Researcher: The binder covers a mostly helical surface, a hydrophobic patch bordered by charges, on the lysozyme inhibitor LprI N-terminal domain-containing protein from Methyloceanibacter methanicus.

The target is: MLIVAWLLSLSVLSANADPEDGPDRLEAANKVIKKKSEELRTRCLENPDIYLPSDAPDYLQGELYERFCWCYGVNSARMGMAELIRKGADGVKSVRTADRYAHAKCYQQAVELGKQQ

The starting 66-residue minibinder is: MTLREVMAVIVLSIYSKQGKLTDDELDKIENAARALEKNPTPEVKKKVKKFFKKNYPDVKDLVDLL

Co-folded model of the target and the binder:
């Protein structure tokens, strides 16, 4: 049991895959992360004036902007879930921090990629 | 899923649907999660479920997993 937790760090992590914890629970967690990643990505794609800082380079559009939004959605959802699992209630506010970090990291990567083109 | 995992799914789903949560909303969600962590009795579960269903009806089906 490994994989979402696993692939996505939700896993995780349990050797005793008891019947109570079966694949249905892991599948549900994976589906939630995937769905939230897609929702965040869609909101990003639909709202560039919210997700791009005012000093963003002009080349951050089209395919490069789409890659930024994909990066952002996946990383925000994964890291937010990881913080909530790891910290419990103390992770609730970390969801916002994870979102800000995912945005900043993915923005920086997109800026750097655009410089190489 | 464990109780912590269910709560994590609920909170992430709320955030994803709204896109942001105010400091007041985050405080109230944190307080609900903490109450359940401290004392996971049927009575506290019932109160926490009521809070989420009232304030975040879009995650009602997830809240039923608590």
């Amino acid at each position: 049991m490994l994989i979402v937790a696993w692939l996505l760090s939700l896993s995780v992590l349990s050797a005793n895959a008891d019947p109570e914890d079966g694949p249905d629970r892991l599948e549900a967690a994976n589906k939630v992360i995937k769905k939230k990643s897609e929702e965040l990505r869609t909101r990003c794609l639909e709202n560039p004036d919210i997700y791009l800082p005012s000093d963003a380079p002009d080349y951050l559009q089209g395919e490069l902007y789409e890659r930024f939004c994909w990066c952002y959605g996946v990383n925000s959802a994964r890291m937010g879930m990881a913080e909530l699992i790891r910290k419990g209630a103390d992770g609730v506010k970390s969801v916002r921090t994870a979102d800000r970090y995912a945005h900043a990291k993915c923005y920086q990567q997109a800026v750097e990629l655009g410089k190489q083109q | 899923m464990t109780l912590r995992e269910v709560m994590a799914v609920i909170v992430l789903s709320i955030y994803s649907k709204q896109g942001k949560l105010t400091d007041d909303e985050l405080d109230k969600i944190e307080n609900a999660a903490r109450a359940l962590e401290k004392n996971p009795t049927p009575e506290v579960k019932k109160k926490v479920k009521k809070f989420f269903k009232k304030n975040y009806p879009d995650v009602k089906d997830l809240v039923d997993l608590l």

Modeller: All structures and binding outcomes here are computed, not measured. Each mutant carries swaps in the binder and is compared with the reference, the best design so far.

Researcher: In the binder's first helix, Glu5 touches target Ile85, Val11 touches target Leu84 and Val92, and Leu12 touches target Lys36 and Met81. Would glutamate 5 to lysine, valine 11 to tyrosine and leucine 12 to methionine bind better or worse?

Modeller: Far worse than the reference, by prediction. Lys5 pairs with target Asp21, and Tyr11 and Met12 both reach target Val95, but binder positions 5 and 8 lose target Ile85. The added bulk may unseat the helix.

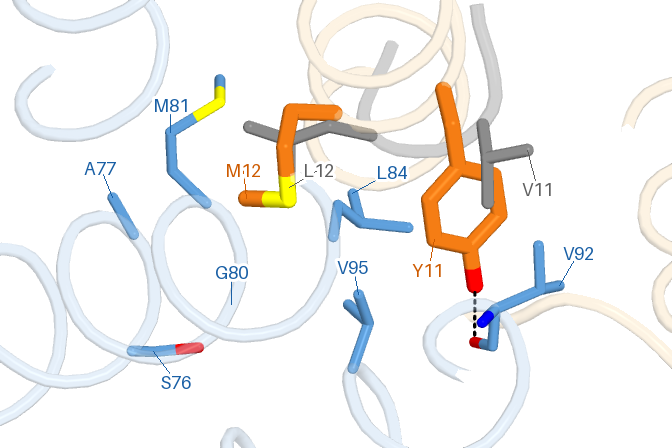
Leucine 12 to methionine and valine 11 to tyrosine, old side chains gray and new orange, with target Met81, Leu84, Val92 and Val95 in blue. The close-ups each come from a single predicted structure, whose polar contacts are dashed; the description keeps to bonds found in a majority of the models.

Researcher: In the second helix, Ala33, Arg34 and Glu37 all touch target Ala89, and Arg34 pairs with target Asp90. Alanine 33 to glycine, arginine 34 to threonine, glutamate 37 to isoleucine: keep or toss?

Modeller: Toss; predicted binding worsens sharply, with no reliable placement of the binder. Glycine may loosen the helix, and threonine cannot make the salt bridge.

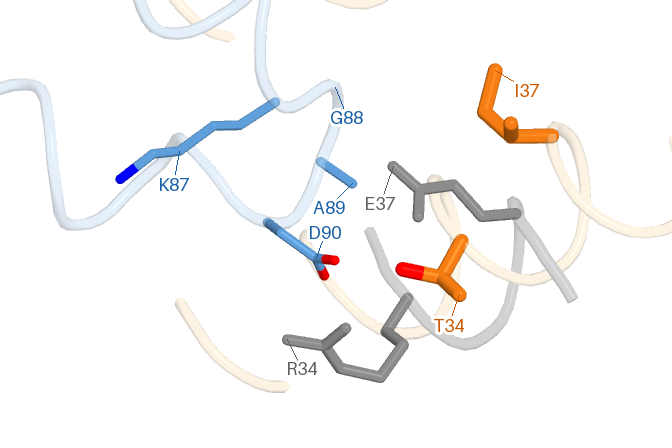
Glutamate 37 to isoleucine and arginine 34 to threonine, near target Ala89 and Asp90.

Researcher: Would I regret ordering leucine 3 to glutamine, valine 9 to isoleucine and alanine 33 to glutamine? Leu3 has no lasting partner, Val9 meets target Val32, and Ala33 meets target Ala89.

Modeller: No, predicted binding improves, and this becomes the reference. Those partners stay the same, while binder Glu30 gains target Ala89. The contacts don't clearly explain the gain.

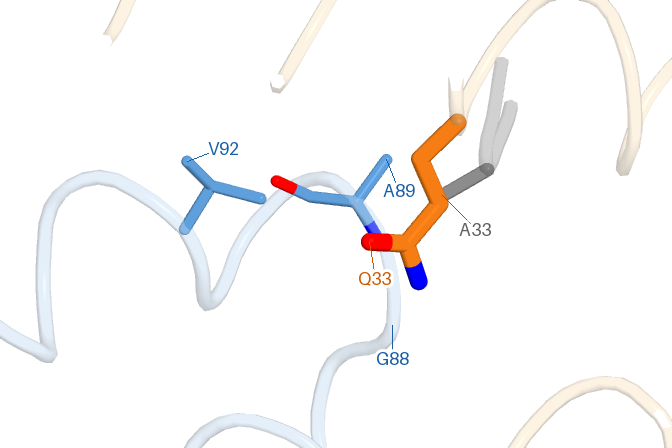
Alanine 33 to glutamine, beside target Gly88, Ala89 and Val92.

Researcher: Ile9 and Gln33 rest on target Val32 and Ala89, and Asp23 pairs with target Arg96. What is expected from isoleucine 9 to leucine, aspartate 23 to serine and glutamine 33 to leucine?

Modeller: Probably greatly diminished binding. Both leucines keep those partners and Leu9 adds target Met81, but the salt bridges from binder positions 23 and 5 to target Arg96 and Arg25 disappear, a plausible cause.

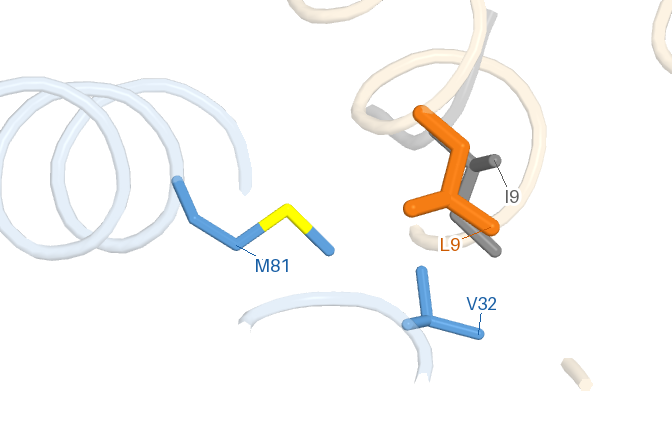
Isoleucine 9 to leucine, with target Val32 and Met81.

Researcher: Glu5 pairs with target Arg25, while Ser16 and Lys17 both engage target Glu39 and Arg43. Do glutamate 5 to glutamine, serine 16 to aspartate and lysine 17 to arginine enhance binding?

Modeller: No, they reduce predicted binding. Asp16 bridges to target Lys36 and Arg43 but sits near the negative Glu39. Gln5 only grazes the target and Arg17 has no stable partner, so repulsion and lost pairings may outweigh the new bridges.

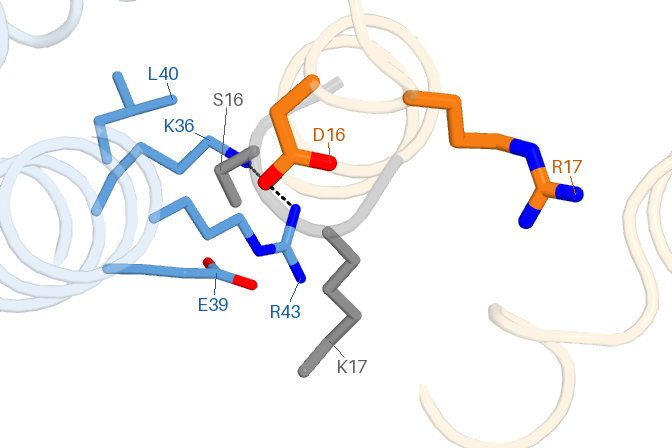
Serine 16 to aspartate and lysine 17 to arginine, with target Lys36, Glu39 and Arg43.

Researcher: Asp23 and Glu30 pair with target Arg96 and Lys93, and Ile29 lies against target Val92. With aspartate 23 to tyrosine, isoleucine 29 to valine and glutamate 30 to asparagine, is affinity lost or gained?

Modeller: Much predicted affinity is lost, and no dependable complex emerges. Removing two acids that face positive target residues may be responsible.

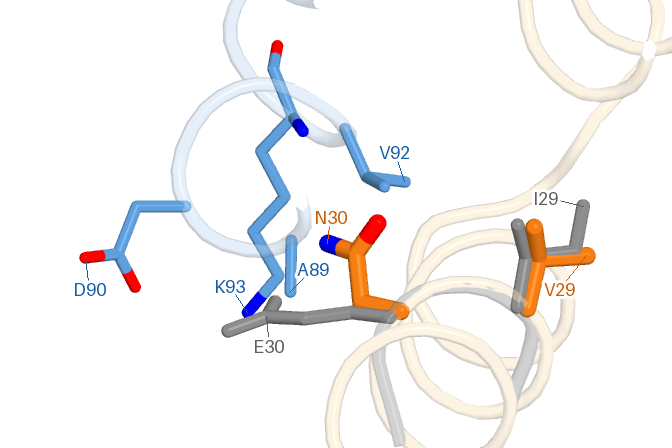
Glutamate 30 to asparagine and isoleucine 29 to valine, overlaid on the earlier pose near target Val92 and Lys93.

Researcher: Leu12 touches target Met81, Tyr15 hydrogen-bonds to target Asp99, and Glu30 pairs with target Lys93. Would leucine 12 to phenylalanine, tyrosine 15 to asparagine and glutamate 30 to leucine bind better or worse?

Modeller: Worse, as modelled, and the binder shifts. Phe12 spreads across more of the patch, but Asn15 gives up target Leu40, Val95 and Asp99 for Val92, and Leu30 lacks the salt bridge. Those losses probably dominate.

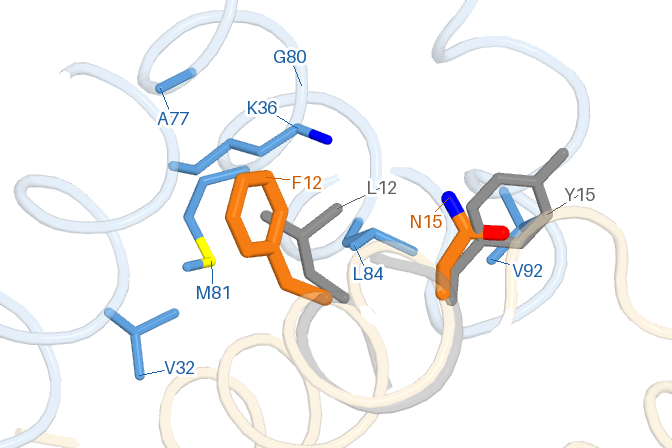
Leucine 12 to phenylalanine and tyrosine 15 to asparagine near target Met81 and Val92, with the old binder overlaid on the new pose.

Researcher: Ala8 nestles against target Leu84 and Ile85, Tyr15 bonds to target Asp99, and Glu37 to the backbone of target Ala89. Alanine 8 to glutamate, tyrosine 15 to phenylalanine, glutamate 37 to aspartate: keep or toss?

Modeller: Toss; computed binding falls steeply, and the binder's position is uncertain. A charge pushed against hydrophobic residues at position 8 is one suspect, though no swap is isolated.

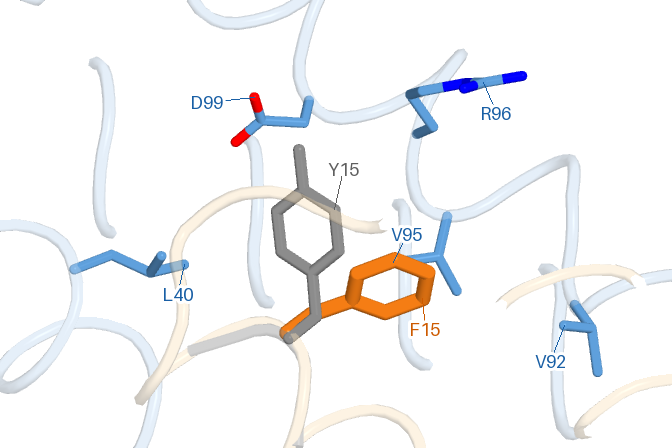
Tyrosine 15 to phenylalanine, overlaid on the earlier pose near target Leu40, Val95 and Asp99.

Researcher: Val11 touches target Leu84 and Val92, while Ser13 and Tyr15 hydrogen-bond to target Lys36 and Asp99. Would I regret valine 11 to isoleucine, serine 13 to aspartate and tyrosine 15 to arginine?

Modeller: Probably; predicted binding gets far worse. Both hydrogen bonds become salt bridges, yet Ile11 loses target Val92 and Arg15 loses target Leu40. Charge pairs may not compensate for hydrophobic fit here.

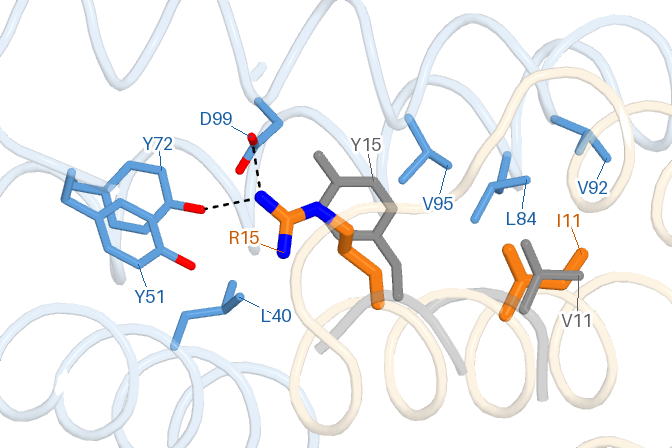
Tyrosine 15 to arginine and valine 11 to isoleucine, with target Tyr72, Leu84 and Asp99.

Researcher: Glu30, Gln33 and Arg34 surround target Ala89, with bridges to target Lys93 and Asp90. What is expected from glutamate 30 to lysine, glutamine 33 to alanine and arginine 34 to lysine?

Modeller: Probably diminished binding. Ala33 and Lys34 keep their contacts, but Lys30 retains only target Val92. A positive charge likely suits the neighbouring target Lys93 poorly.

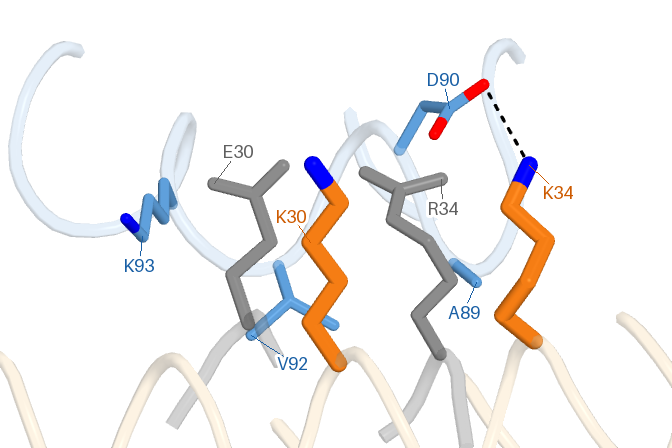
Glutamate 30 to lysine and arginine 34 to lysine, near target Asp90 and Lys93.

Researcher: Glu5 and Arg34 pair with target Arg25 and Asp90, and Leu21, in the binder's loop, brushes target Arg96. Do glutamate 5 to alanine, leucine 21 to valine and arginine 34 to lysine enhance binding?

Modeller: No, modelled binding drops greatly. Val21's backbone bonds to target Arg96, but both salt bridges vanish, which may explain it. Lys34 keeps its bridge in the previous mutant, so context seems to matter.

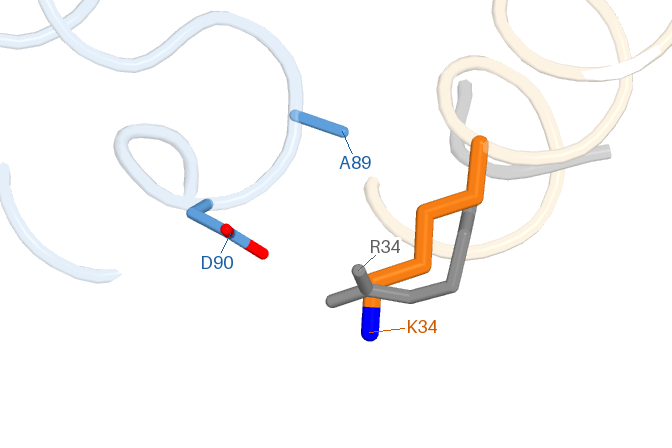
Arginine 34 to lysine, beside target Ala89 and Asp90.

Researcher: Tyr15 lies against target Leu40, Val95 and Asp99, and Gln33 against target Ala89. Does tyrosine 15 to leucine with glutamine 33 to tyrosine lose or gain affinity?

Modeller: It loses a great deal, by prediction. Tyr33 adds target Gly88, but Leu15 holds only target Val95, and binder Ser13 and Ser16 lose hydrogen bonds. A ring at 15 may help seat this end of the helix.

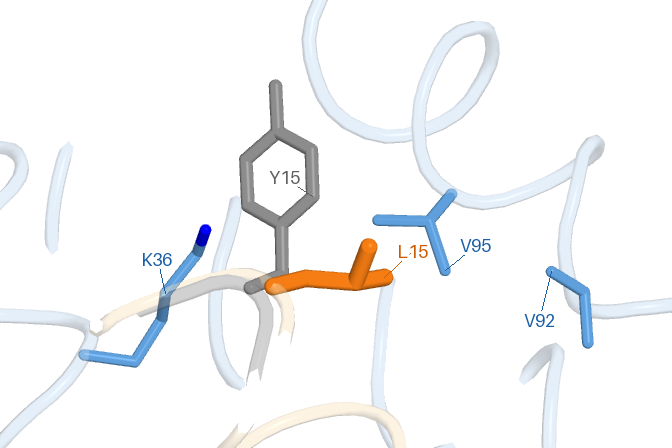
Tyrosine 15 to leucine near target Val92 and Val95, with the old binder overlaid on the new pose.

Researcher: Tyr15 also has its hydrogen bond to target Asp99, and Leu26 touches target Val92 and Arg96. Would tyrosine 15 to phenylalanine with leucine 26 to alanine bind better or worse?

Modeller: Better, in the prediction, so this becomes the reference. Phe15 keeps the ring's packing without the hydrogen bond, Ala26 meets target Lys93, and binder Leu21 settles against target Arg96. The hydroxyl looks dispensable and alanine may make room, but either swap could supply the gain.

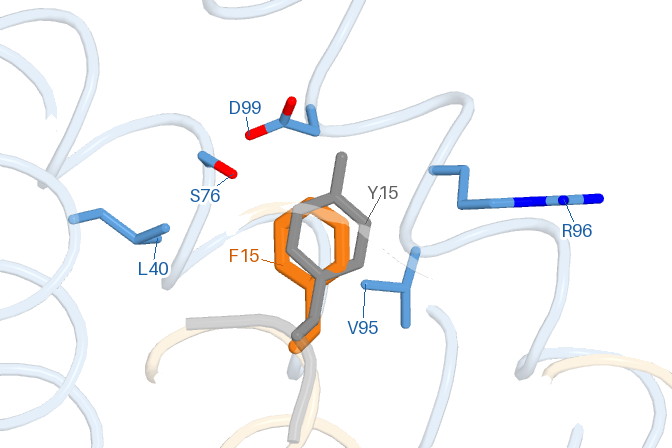
Tyrosine 15 to phenylalanine, among target Leu40, Val95 and Asp99.

Researcher: Arg4 bonds to the target backbone at Ile85 and Arg86, Glu37 does so at Ala89, and Ala8 touches target Leu84 and Ile85. Arginine 4 to glutamate, alanine 8 to leucine, glutamate 37 to lysine: keep or toss?

Modeller: Toss; predicted binding is far weaker, with no trustworthy arrangement. The charge reversals probably break those backbone bonds, and leucine may crowd position 8.

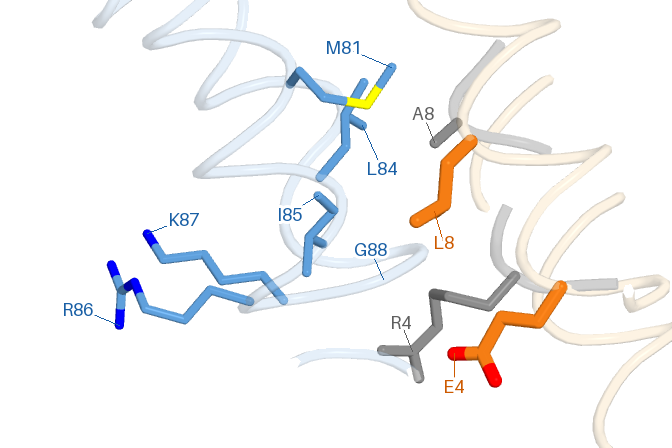
Alanine 8 to leucine and arginine 4 to glutamate, near target Leu84, Ile85 and Arg86.

Researcher: Would I regret arginine 4 to glutamate with leucine 21 to methionine and aspartate 27 to tryptophan? Arg4 holds that backbone, Leu21 touches target Arg96, and Asp27 pairs with target Lys93.

Modeller: Probably; computed binding gets much worse. Met21 adds target Val92, but Glu4 and Trp27 find no lasting partners and the binder moves, suggesting that polar anchors are lost.

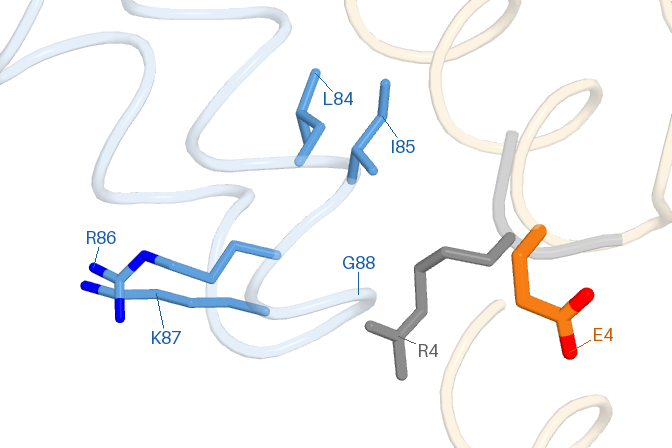
Arginine 4 to glutamate, near target Ile85, Arg86 and Gly88.

Researcher: Ala26 touches target Lys93, and Glu30 pairs with it. What is expected from alanine 26 to tryptophan and glutamate 30 to tyrosine?

Modeller: Probably diminished binding. Both rings lie against target Val92, but Glu30's bridge goes and binder Leu21 loses target Arg96. Tryptophan, now touching that arginine, may displace the loop.

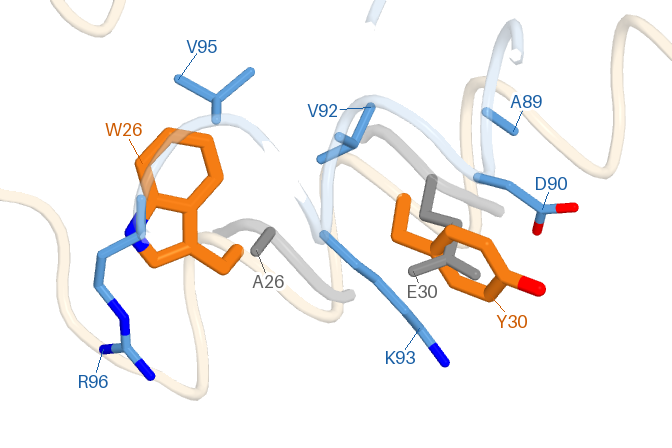
Glutamate 30 to tyrosine and alanine 26 to tryptophan, with target Val92, Lys93 and Arg96.

Researcher: Ile9 touches target Val32, and the backbones of Gln18 and Leu21 bond to target Arg43 and Arg96. Do isoleucine 9 to tyrosine, glutamine 18 to tyrosine and leucine 21 to arginine enhance binding?

Modeller: No, they sharply reduce predicted binding. Tyr9 adds target Met81 and Tyr18 reaches target Ile50, Tyr51 and His103, but binder Phe15 leaves target Leu40 and Asp99. The new rings may pull the helix out of place.

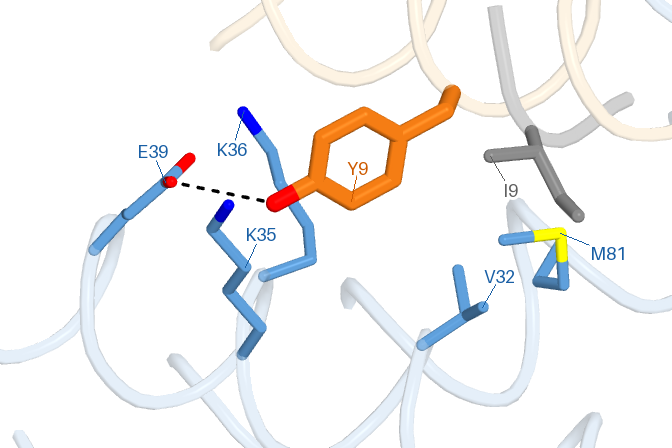
Isoleucine 9 to tyrosine, with target Val32, Lys36 and Met81.

Researcher: Arg4 bonds to target Ile85 and Arg86, Ile9 touches target Val32, and Glu30 pairs with target Lys93. With arginine 4 to lysine, isoleucine 9 to valine and glutamate 30 to proline, is affinity lost or gained?

Modeller: A large loss is predicted. Val9 keeps its partner, but Lys4 bonds only to target Ile85, and binder positions 26, 27 and 30 all lose target Lys93. Proline may distort the second helix.

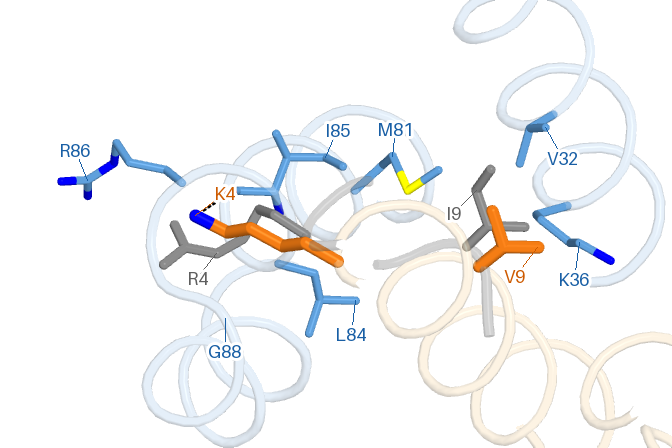
Arginine 4 to lysine and isoleucine 9 to valine, near target Val32, Ile85 and Arg86.

Researcher: Which design is best overall?

Modeller: The one carrying leucine 3 to glutamine, valine 9 to isoleucine, tyrosine 15 to phenylalanine, leucine 26 to alanine and alanine 33 to glutamine. It is predicted to bind far better than the start.

Its sequence is: MTQREVMAIIVLSIFSKQGKLTDDEADKIENAQRALEKNPTPEVKKKVKKFFKKNYPDVKDLVDLL

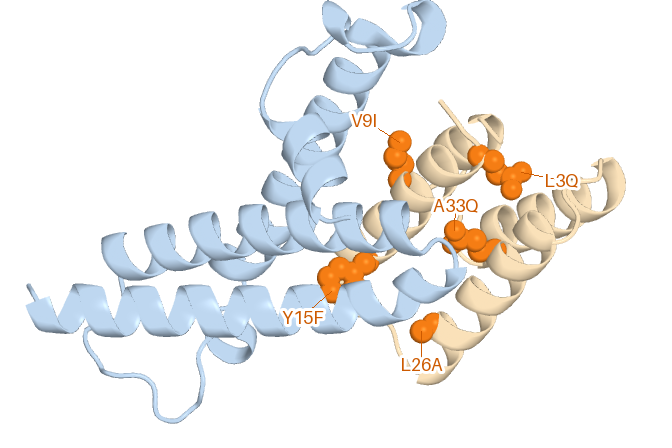
The final complex, target pale blue and binder pale orange, with side chains that differ from the start as orange spheres.

Researcher: What does this target want from a binder?

Modeller: The swaps come in groups, so individual preferences are inferences. Along the first helix, the predictions favor compact hydrophobic residues, Ala8, Ile9, Val11 and Leu12, over target Val32, Met81, Leu84 and Ile85. They also favor an aromatic ring at 15, against target Leu40 and Val95, and a small residue at 26 in the second helix.

Around that core they favor matched charges: binder Glu5, Lys17, Asp23 and Arg34 opposite target Arg25, Glu39, Arg96 and Asp90 respectively, and binder Asp27 and Glu30 opposite target Lys93. Binder Arg4 and Glu37 hold the target's backbone. They disfavor removing or reversing those charges, crowding the core, and putting glycine or proline in the second helix. Extra contacts from larger side chains seem a poor trade when existing ones are lost.